A nanobody against a helix-turn-helix protein of Treponema phagedenis

The starting design was a 118-residue nanobody (VHH) modelled against the helix-turn-helix type 11 domain-containing protein of Treponema phagedenis, in a sequence that may represent one domain. All structures were computed, and every statement about binding rested on a prediction for the interface, not on a measurement.

Target sequence: MNMNKKEGKVQFWRLLKIDELIRGKKYPTAKSLAKEFEVSTRTIERDIEFLRDMYNAPISYDYSKRGYKYTSDSFF

Starting design: QVQLVESGGGLVQPGGSLRLSCAASGFDFSSYAMNWYRQVPGQGLEWVTSINRGGRTDYADSVKGRFTVSRDNPKSTVSLQMNSLKPEDTGVYYCMAVHFRYGVLTHWGQGTQVTVSS

The predicted pose of the binder on its target:
Amino acid sequence: MNMNKKEGKVQFWRLLKIDELIRGKKYPTAKSLAKEFEVSTRTIERDIEFLRDMYNAPISYDYSKRGYKYTSDSFF
Amino acid sequence: QVQLVESGGGLVQPGGSLRLSCAASGFDFSSYAMNWYRQVPGQGLEWVTSINRGGRTDYADSVKGRFTVSRDNPKSTVSLQMNSLKPEDTGVYYCMAVHFRYGVLTHWGQGTQVTVSS
Repeated sequence: MNMNKKEGKVQFWRLLKIDELIRGKKYPTAKSLAKEFEVSTRTIERDIEFLRDMYNAPISYDYSKRGYKYTSDSFF
Repeated sequence: QVQLVESGGGLVQPGGSLRLSCAASGFDFSSYAMNWYRQVPGQGLEWVTSINRGGRTDYADSVKGRFTVSRDNPKSTVSLQMNSLKPEDTGVYYCMAVHFRYGVLTHWGQGTQVTVSS
């Protein structure tokens, strides 16, 4: 068990890393992010909602690539 | 030059209240989400609350019901009303502005100290 693991509902560094993966066109999924950050998929889904609702990030799901993407930088 | 300046911190007894203010300049304030984070002694940076550009708010469970965030776009300020303060609320409170533009863009203030002690 990683005794130095930090748990929190909203963690700034995790949000920044999710942003990096999405704008880098890595098409992360809730499952892949949950595995990478060692949190639940519900935690990741809350992060995505937070980015979308609070930070106005234009996150959508790409059904062809099966992962998260940004729709457009100019959309906002 | 982007600037965020926090104020209103200080020493207060448990159960007391403080109102923090963050004055913004150098960017289009109304298009940014505003956030409060705190650095708690012996812990990492902790998210406290956010208010998006449309006025929707969200709070950490530890402060919900006690803290209220608000923004005044004409004055380019965000405020944090902190009621029923506890010793565990002690820390340096940072104002942070977030805008989505080719990814997440952030600006941080210098912080204001809040100390809750008898």

Residues were numbered sequentially along each chain, without an antibody numbering scheme. The binder sat against a largely helical surface, using its framework as well as its three CDR loops. Framework residues Tyr37 and Trp108 joined Met96 of CDR3 around target Phe12, while binder Trp47 lay against target Val10 and Phe50. Binder Ala33, Asn35 and Val98 met target Tyr55. CDR2 covered target Phe50, Asp53, Met54 and Asn56, and CDR3 also reached target Leu16, Asp19, Ala57, Pro58 and Tyr70. Each mutant was made from the best design so far and compared with it.

(1) Thr106→Pro appeared highly detrimental to predicted binding. This CDR3 threonine had made no steady contact with the target, yet the proline mutant could not be placed reliably. Since there was no contact to lose, proline may have acted through the backbone, restricting its rotation and removing an amide hydrogen near the base of the loop.

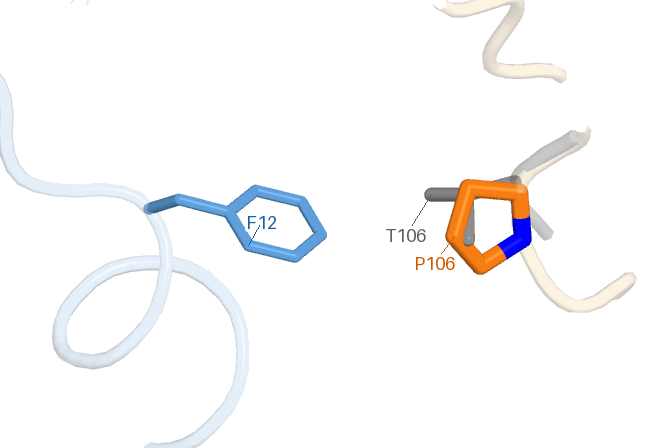
Thr106→Pro near target Phe12, with the mutant overlaid on the earlier pose; in the close-ups, old side chains are gray, new ones orange and target residues blue. In every panel, a dashed line is a polar contact in that particular model; the text counts only contacts that most of the models share.

(2) Predicted binding strength for the Val98→Phe mutant seemed lower than for the best design so far. In CDR3, the valine had rested against target Tyr55. Phenylalanine kept that contact and reached target Leu16, and binder Arg101 gained a contact with target Phe76, but binder Val104 no longer lay against target Asp19. The larger ring probably shifted the loop at a cost that the new contacts did not repay.

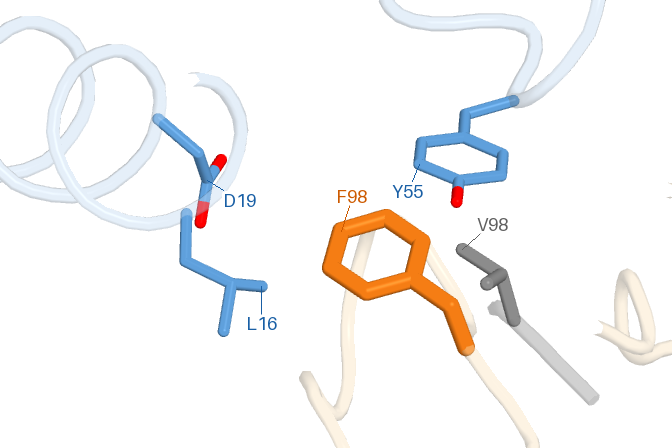
Val98→Phe with target Leu16, Asp19 and Tyr55.

(3) Arg56→Tyr was predicted to be a probable wash on this target. The CDR2 arginine had lain against target Asp53 and Met54, forming a salt bridge with the aspartate, whereas tyrosine retained only Met54. That methionine also gained a contact with binder Ser50 and lost one with binder Asp58. The salt bridge thus seemed dispensable, perhaps because the aromatic ring offered comparable packing. Arg56 was retained.

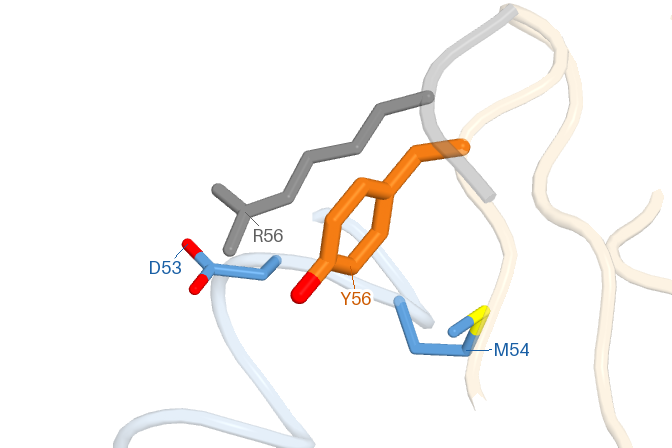
Arg56→Tyr with target Asp53 and Met54.

(4) Gly103→Asn was flagged as probably binding far more loosely than the best design so far in the prediction. The CDR3 glycine had only grazed target Asp19 and Arg23, and with asparagine no dependable binding arrangement emerged. Glycine needs little room and permits unusual backbone angles, and either property could have mattered in this part of the loop.

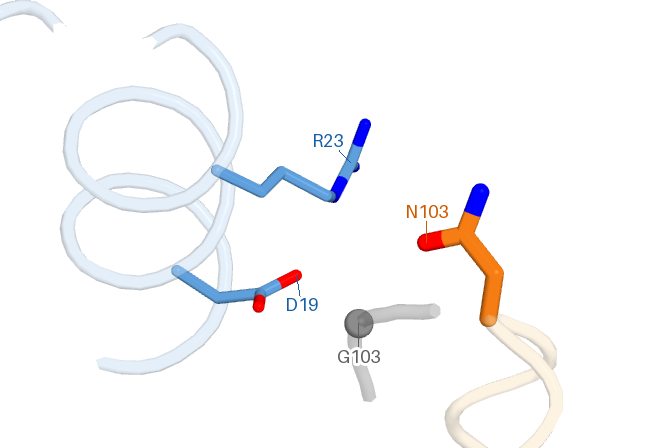
Gly103→Asn, overlaid on the earlier pose, with target Asp19 and Arg23.

(5) Phe100→Tyr appeared severely detrimental to modelled binding. The CDR3 phenylalanine had nestled against Ala57 and Pro58 in a target loop and Tyr70 in a strand. Adding just a hydroxyl group left the position of the binder uncertain. A plausible inference was that this nonpolar site had neither room for the hydroxyl nor a hydrogen-bond partner for it.

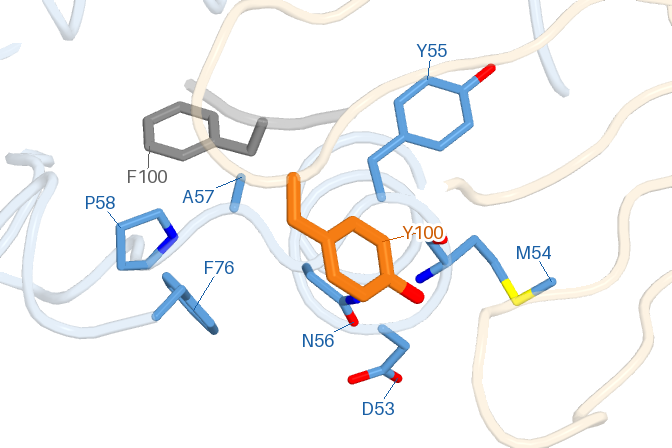
Phe100→Tyr, overlaid on the earlier pose, with target residues including Tyr55, Asn56, Ala57 and Pro58.

(6) Computed binding strength for the Gly103→Thr mutant seemed far lower than for the best design so far. In place of the glycine's marginal contact with target Asp19 and Arg23, there was again no reliably modelled interface. That branched threonine and unbranched asparagine fared alike suggested a need for glycine's small size or backbone freedom.

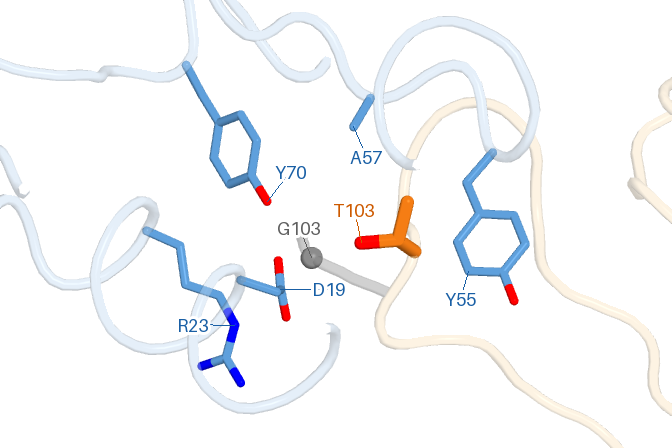
Gly103→Thr, overlaid on the earlier pose, with target Asp19, Arg23, Tyr55, Ala57 and Tyr70.

(7) Asn52→Trp came out of the prediction as a probable major impairment. This CDR2 asparagine had hydrogen-bonded to the backbone of target Asp53 and touched Met54. The tryptophan mutant found no convincing fit. A backbone hydrogen bond requires a close, well-aligned approach, which the bulky indole ring probably prevented.

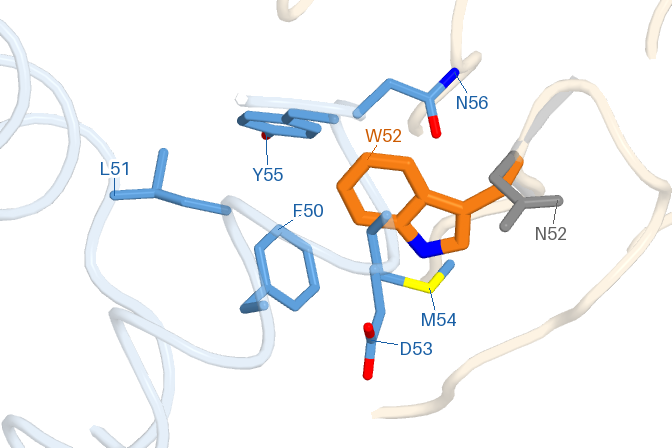
Asn52→Trp, overlaid on the earlier pose, with target residues including Asp53, Met54 and Tyr55.

(8) Ser50→Leu was flagged as probably much looser in its predicted binding than the best design so far. The CDR2 serine had sat against target Phe50, but with leucine the complex could not be modelled with confidence. Although leucine generally suits an aromatic neighbor, the space here may have admitted only a small side chain.

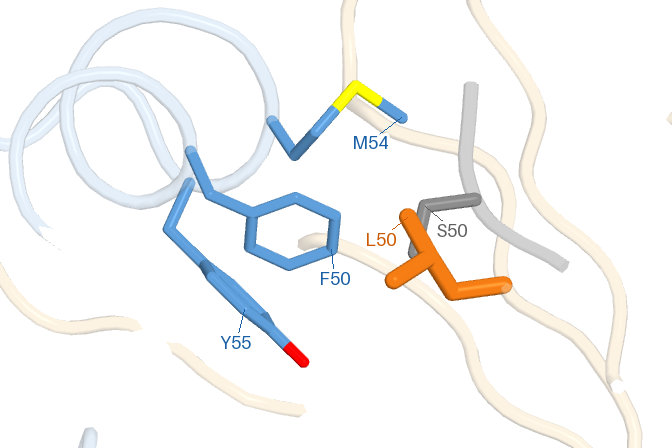
Ser50→Leu with target Phe50, Met54 and Tyr55.

(9) Val104→Tyr appeared strongly detrimental to expected binding. The CDR3 valine had contacted Leu16 and Asp19 on a target helix, and its backbone had hydrogen-bonded to Asp19. No trustworthy placement was obtained with tyrosine. Its long, rigid ring and polar tip may have been impossible to accommodate while the backbone stayed close to the aspartate.

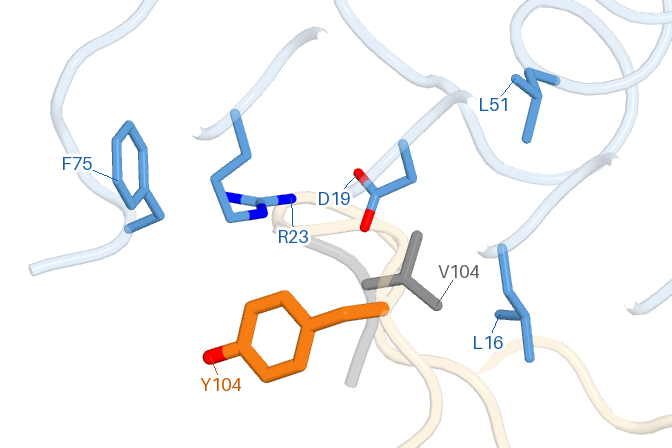
Val104→Tyr with target Leu16, Asp19, Arg23, Leu51 and Phe75.

(10) Predicted binding strength for the Asn35→Met mutant seemed much lower than for the best design so far. The CDR1 asparagine had both lain against target Tyr55 and hydrogen-bonded to it, while the methionine mutant had no well-defined position on the target. Methionine is longer and a poor hydrogen-bond partner, so crowding, loss of the polar interaction or both could have been responsible.

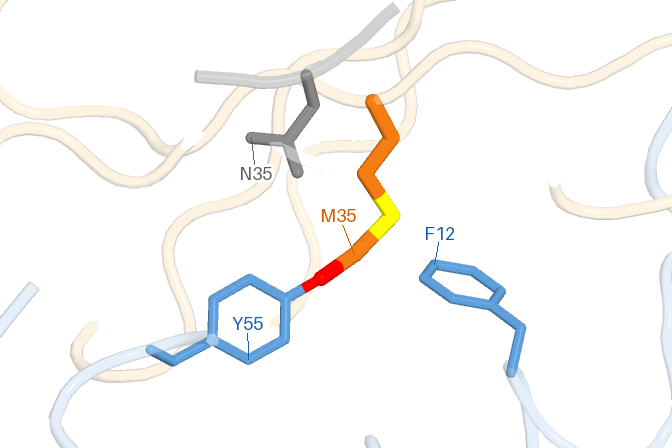
Asn35→Met with target Phe12 and Tyr55.

(11) Tyr102→Lys was a probable wash in the computed comparison. The CDR3 tyrosine had lacked a steady target contact, and lysine merely brushed target Arg23, Ser74 and Phe75. Binder Asn35 lost both its hydrogen bond and its packing with target Tyr55 without an evident penalty, hinting that the effect of Met35 had involved more than a missing hydrogen bond. The edit was not kept.

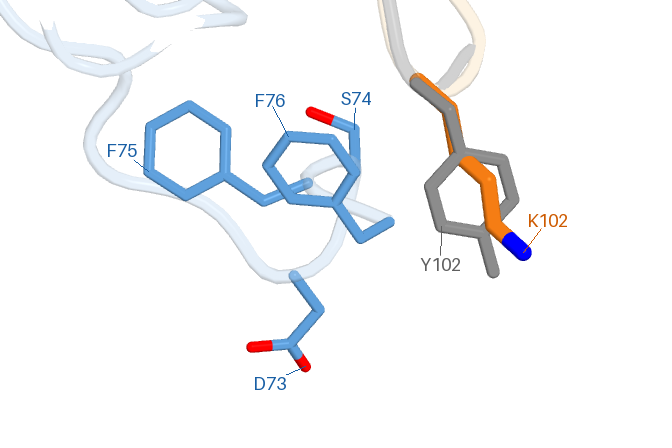
Tyr102→Lys with target Asp73, Ser74, Phe75 and Phe76.

(12) Asp58→Glu was flagged as probably indistinguishable from the best design so far in modelled binding. Both the old and the new CDR2 side chain rested against target Met54. The extra methylene group preserved the charge and reached no new partner, consistent with the unchanged outcome. Asp58 stayed in place.

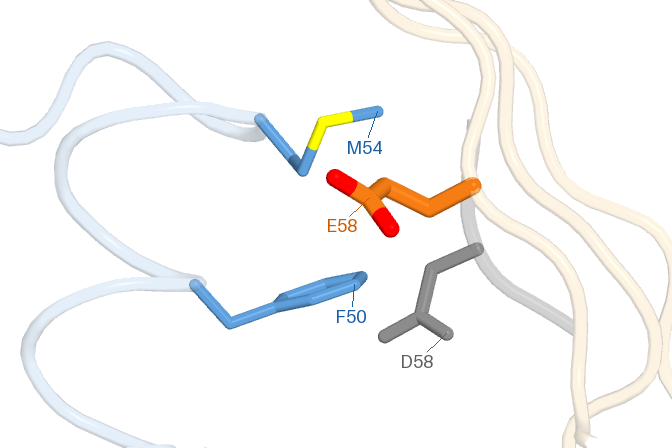
Asp58→Glu with target Phe50 and Met54.

(13) Val104→Lys appeared detrimental to predicted binding. The valine's contacts with target Leu16 and Asp19 disappeared, together with its backbone hydrogen bond, and lysine made no persistent contact of its own. A salt bridge to Asp19 might have seemed possible, but none formed. The site probably favored nonpolar packing over a charged group that is costly to remove from water.

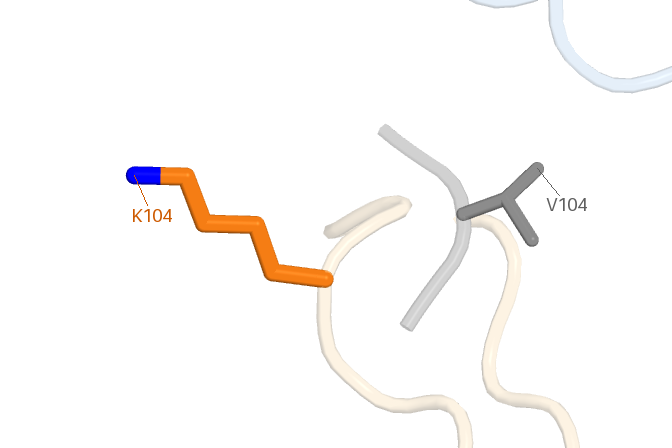
Val104→Lys, with the earlier binder overlaid on the new pose and no target residue near enough to be drawn.

(14) Computed binding strength for the Thr106→Tyr mutant seemed higher than for the best design so far. Where the CDR3 threonine had had no steady partner, tyrosine lay against target Phe12 and Leu16. The ring probably covered hydrophobic helix surface beyond the threonine's reach, without the backbone constraint imposed by proline. This mutant became the best design so far.

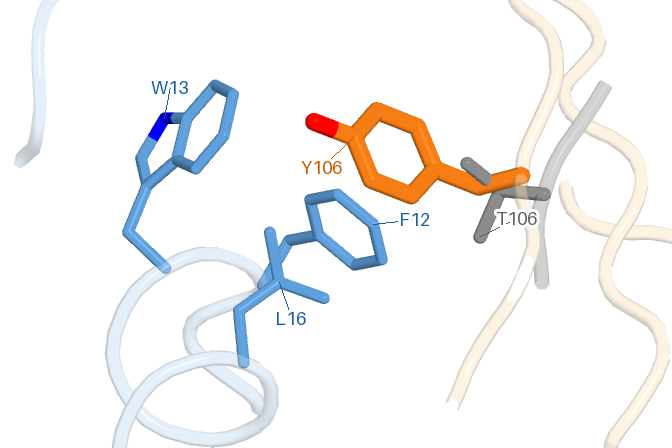
Thr106→Tyr with target Phe12, Trp13 and Leu16.

(15) Val104→Leu, made on the design carrying Tyr106, was predicted to be a probable improvement. Leucine preserved the valine's contacts with target Leu16 and Asp19, including the backbone hydrogen bond, and extended to target Leu51 and Tyr55. One additional carbon apparently filled a nonpolar space between the helices, without the bulk of tyrosine or the charge of lysine. The edit was carried forward with Tyr106.

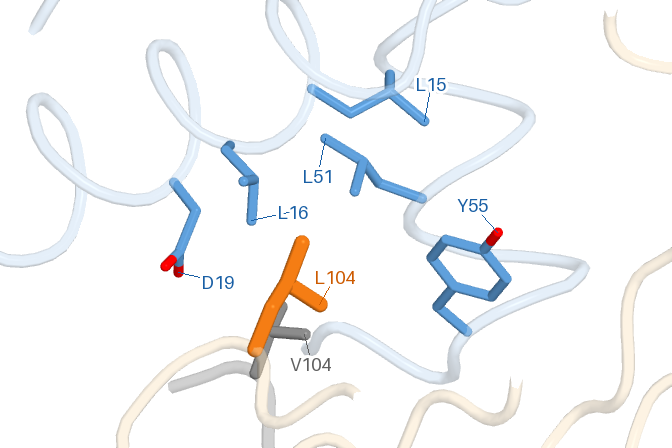
Val104→Leu with target Leu15, Leu16, Asp19, Leu51 and Tyr55.

(16) Tyr102→Lys, now combined with Leu104 and Tyr106, was flagged as probably level with the best design so far in expected binding. In this background the tyrosine had rested against target Phe75, whereas lysine only skimmed target Arg23. The aromatic contact therefore seemed to contribute little, and the edit was not adopted.

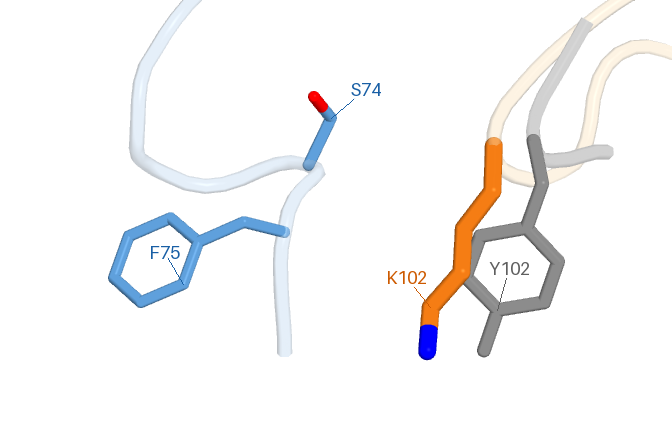
Tyr102→Lys with target Ser74 and Phe75.

(17) Tyr102→Arg appeared inconsequential for predicted binding. Like lysine, arginine gave up the tyrosine's contact with target Phe75 and made only a glancing approach to target Arg23. The tolerance of both aromatic and basic side chains suggested that this position lay at the rim of the interface. Tyr102 was retained.

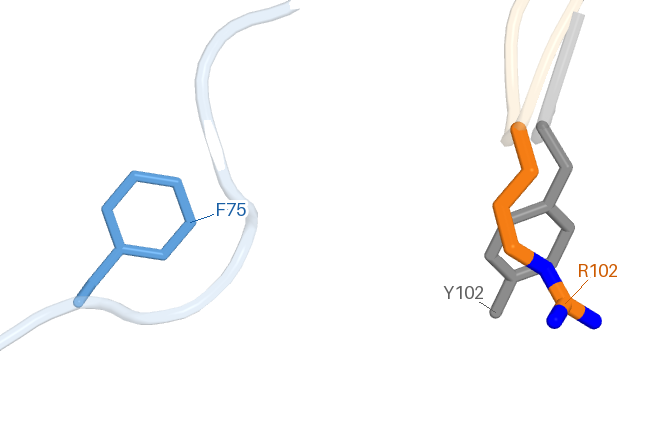
Tyr102→Arg with target Phe75.

The best design overall carried Val104→Leu + Thr106→Tyr. Its interface was modelled with confidence, and its predicted binding was far better than that of the starting design.

Final design: QVQLVESGGGLVQPGGSLRLSCAASGFDFSSYAMNWYRQVPGQGLEWVTSINRGGRTDYADSVKGRFTVSRDNPKSTVSLQMNSLKPEDTGVYYCMAVHFRYGLLYHWGQGTQVTVSS

The final model also showed framework contacts with the target's N-terminal segment. Binder Tyr94 met target Met1, Leu45 met Met3, Trp108 touched both methionines, Gln43 met Lys6, and Asp61 formed a salt bridge with Lys9. Binder Ser50 and Arg53 no longer made steady contacts. The contribution of these shifts was not isolated.

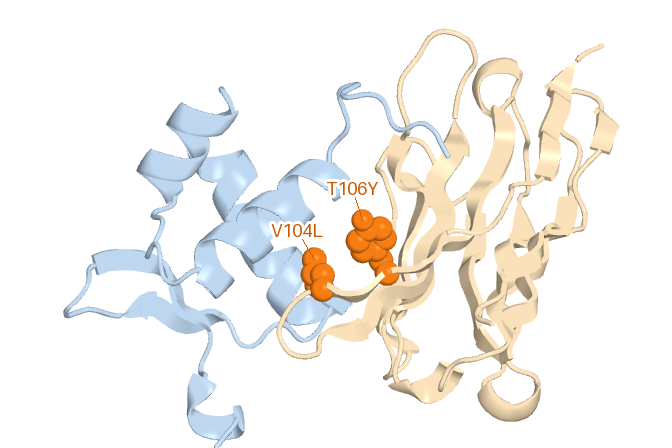
The final complex, with the target pale blue, the binder pale orange and the side chains that differ from the start shown as orange spheres.

Overall, the predictions favored closely fitted hydrophobic coverage of target Phe12, Leu16, Leu51 and Tyr55. In the binder, this meant an aromatic ring at 106, a medium-sized aliphatic side chain at 104 with its backbone bonded to target Asp19, and a compact valine at 98. Binder Tyr37, Trp47, Met96 and Trp108 supplied further packing, although they were never varied. The predictions also favored phenylalanine at 100 against target Ala57, Pro58 and Tyr70, glycine at 103, small serine at 50, and asparagines at 35 and 52, facing target Tyr55 and the backbone of Asp53. Positions 56, 58 and 102 accepted the substitutions tried, without predicted gain. The changes to avoid, according to these predictions, were added bulk at 35, 50, 52, 98 or 103, a hydroxyl on the ring at 100, tyrosine or lysine at 104, and proline at 106.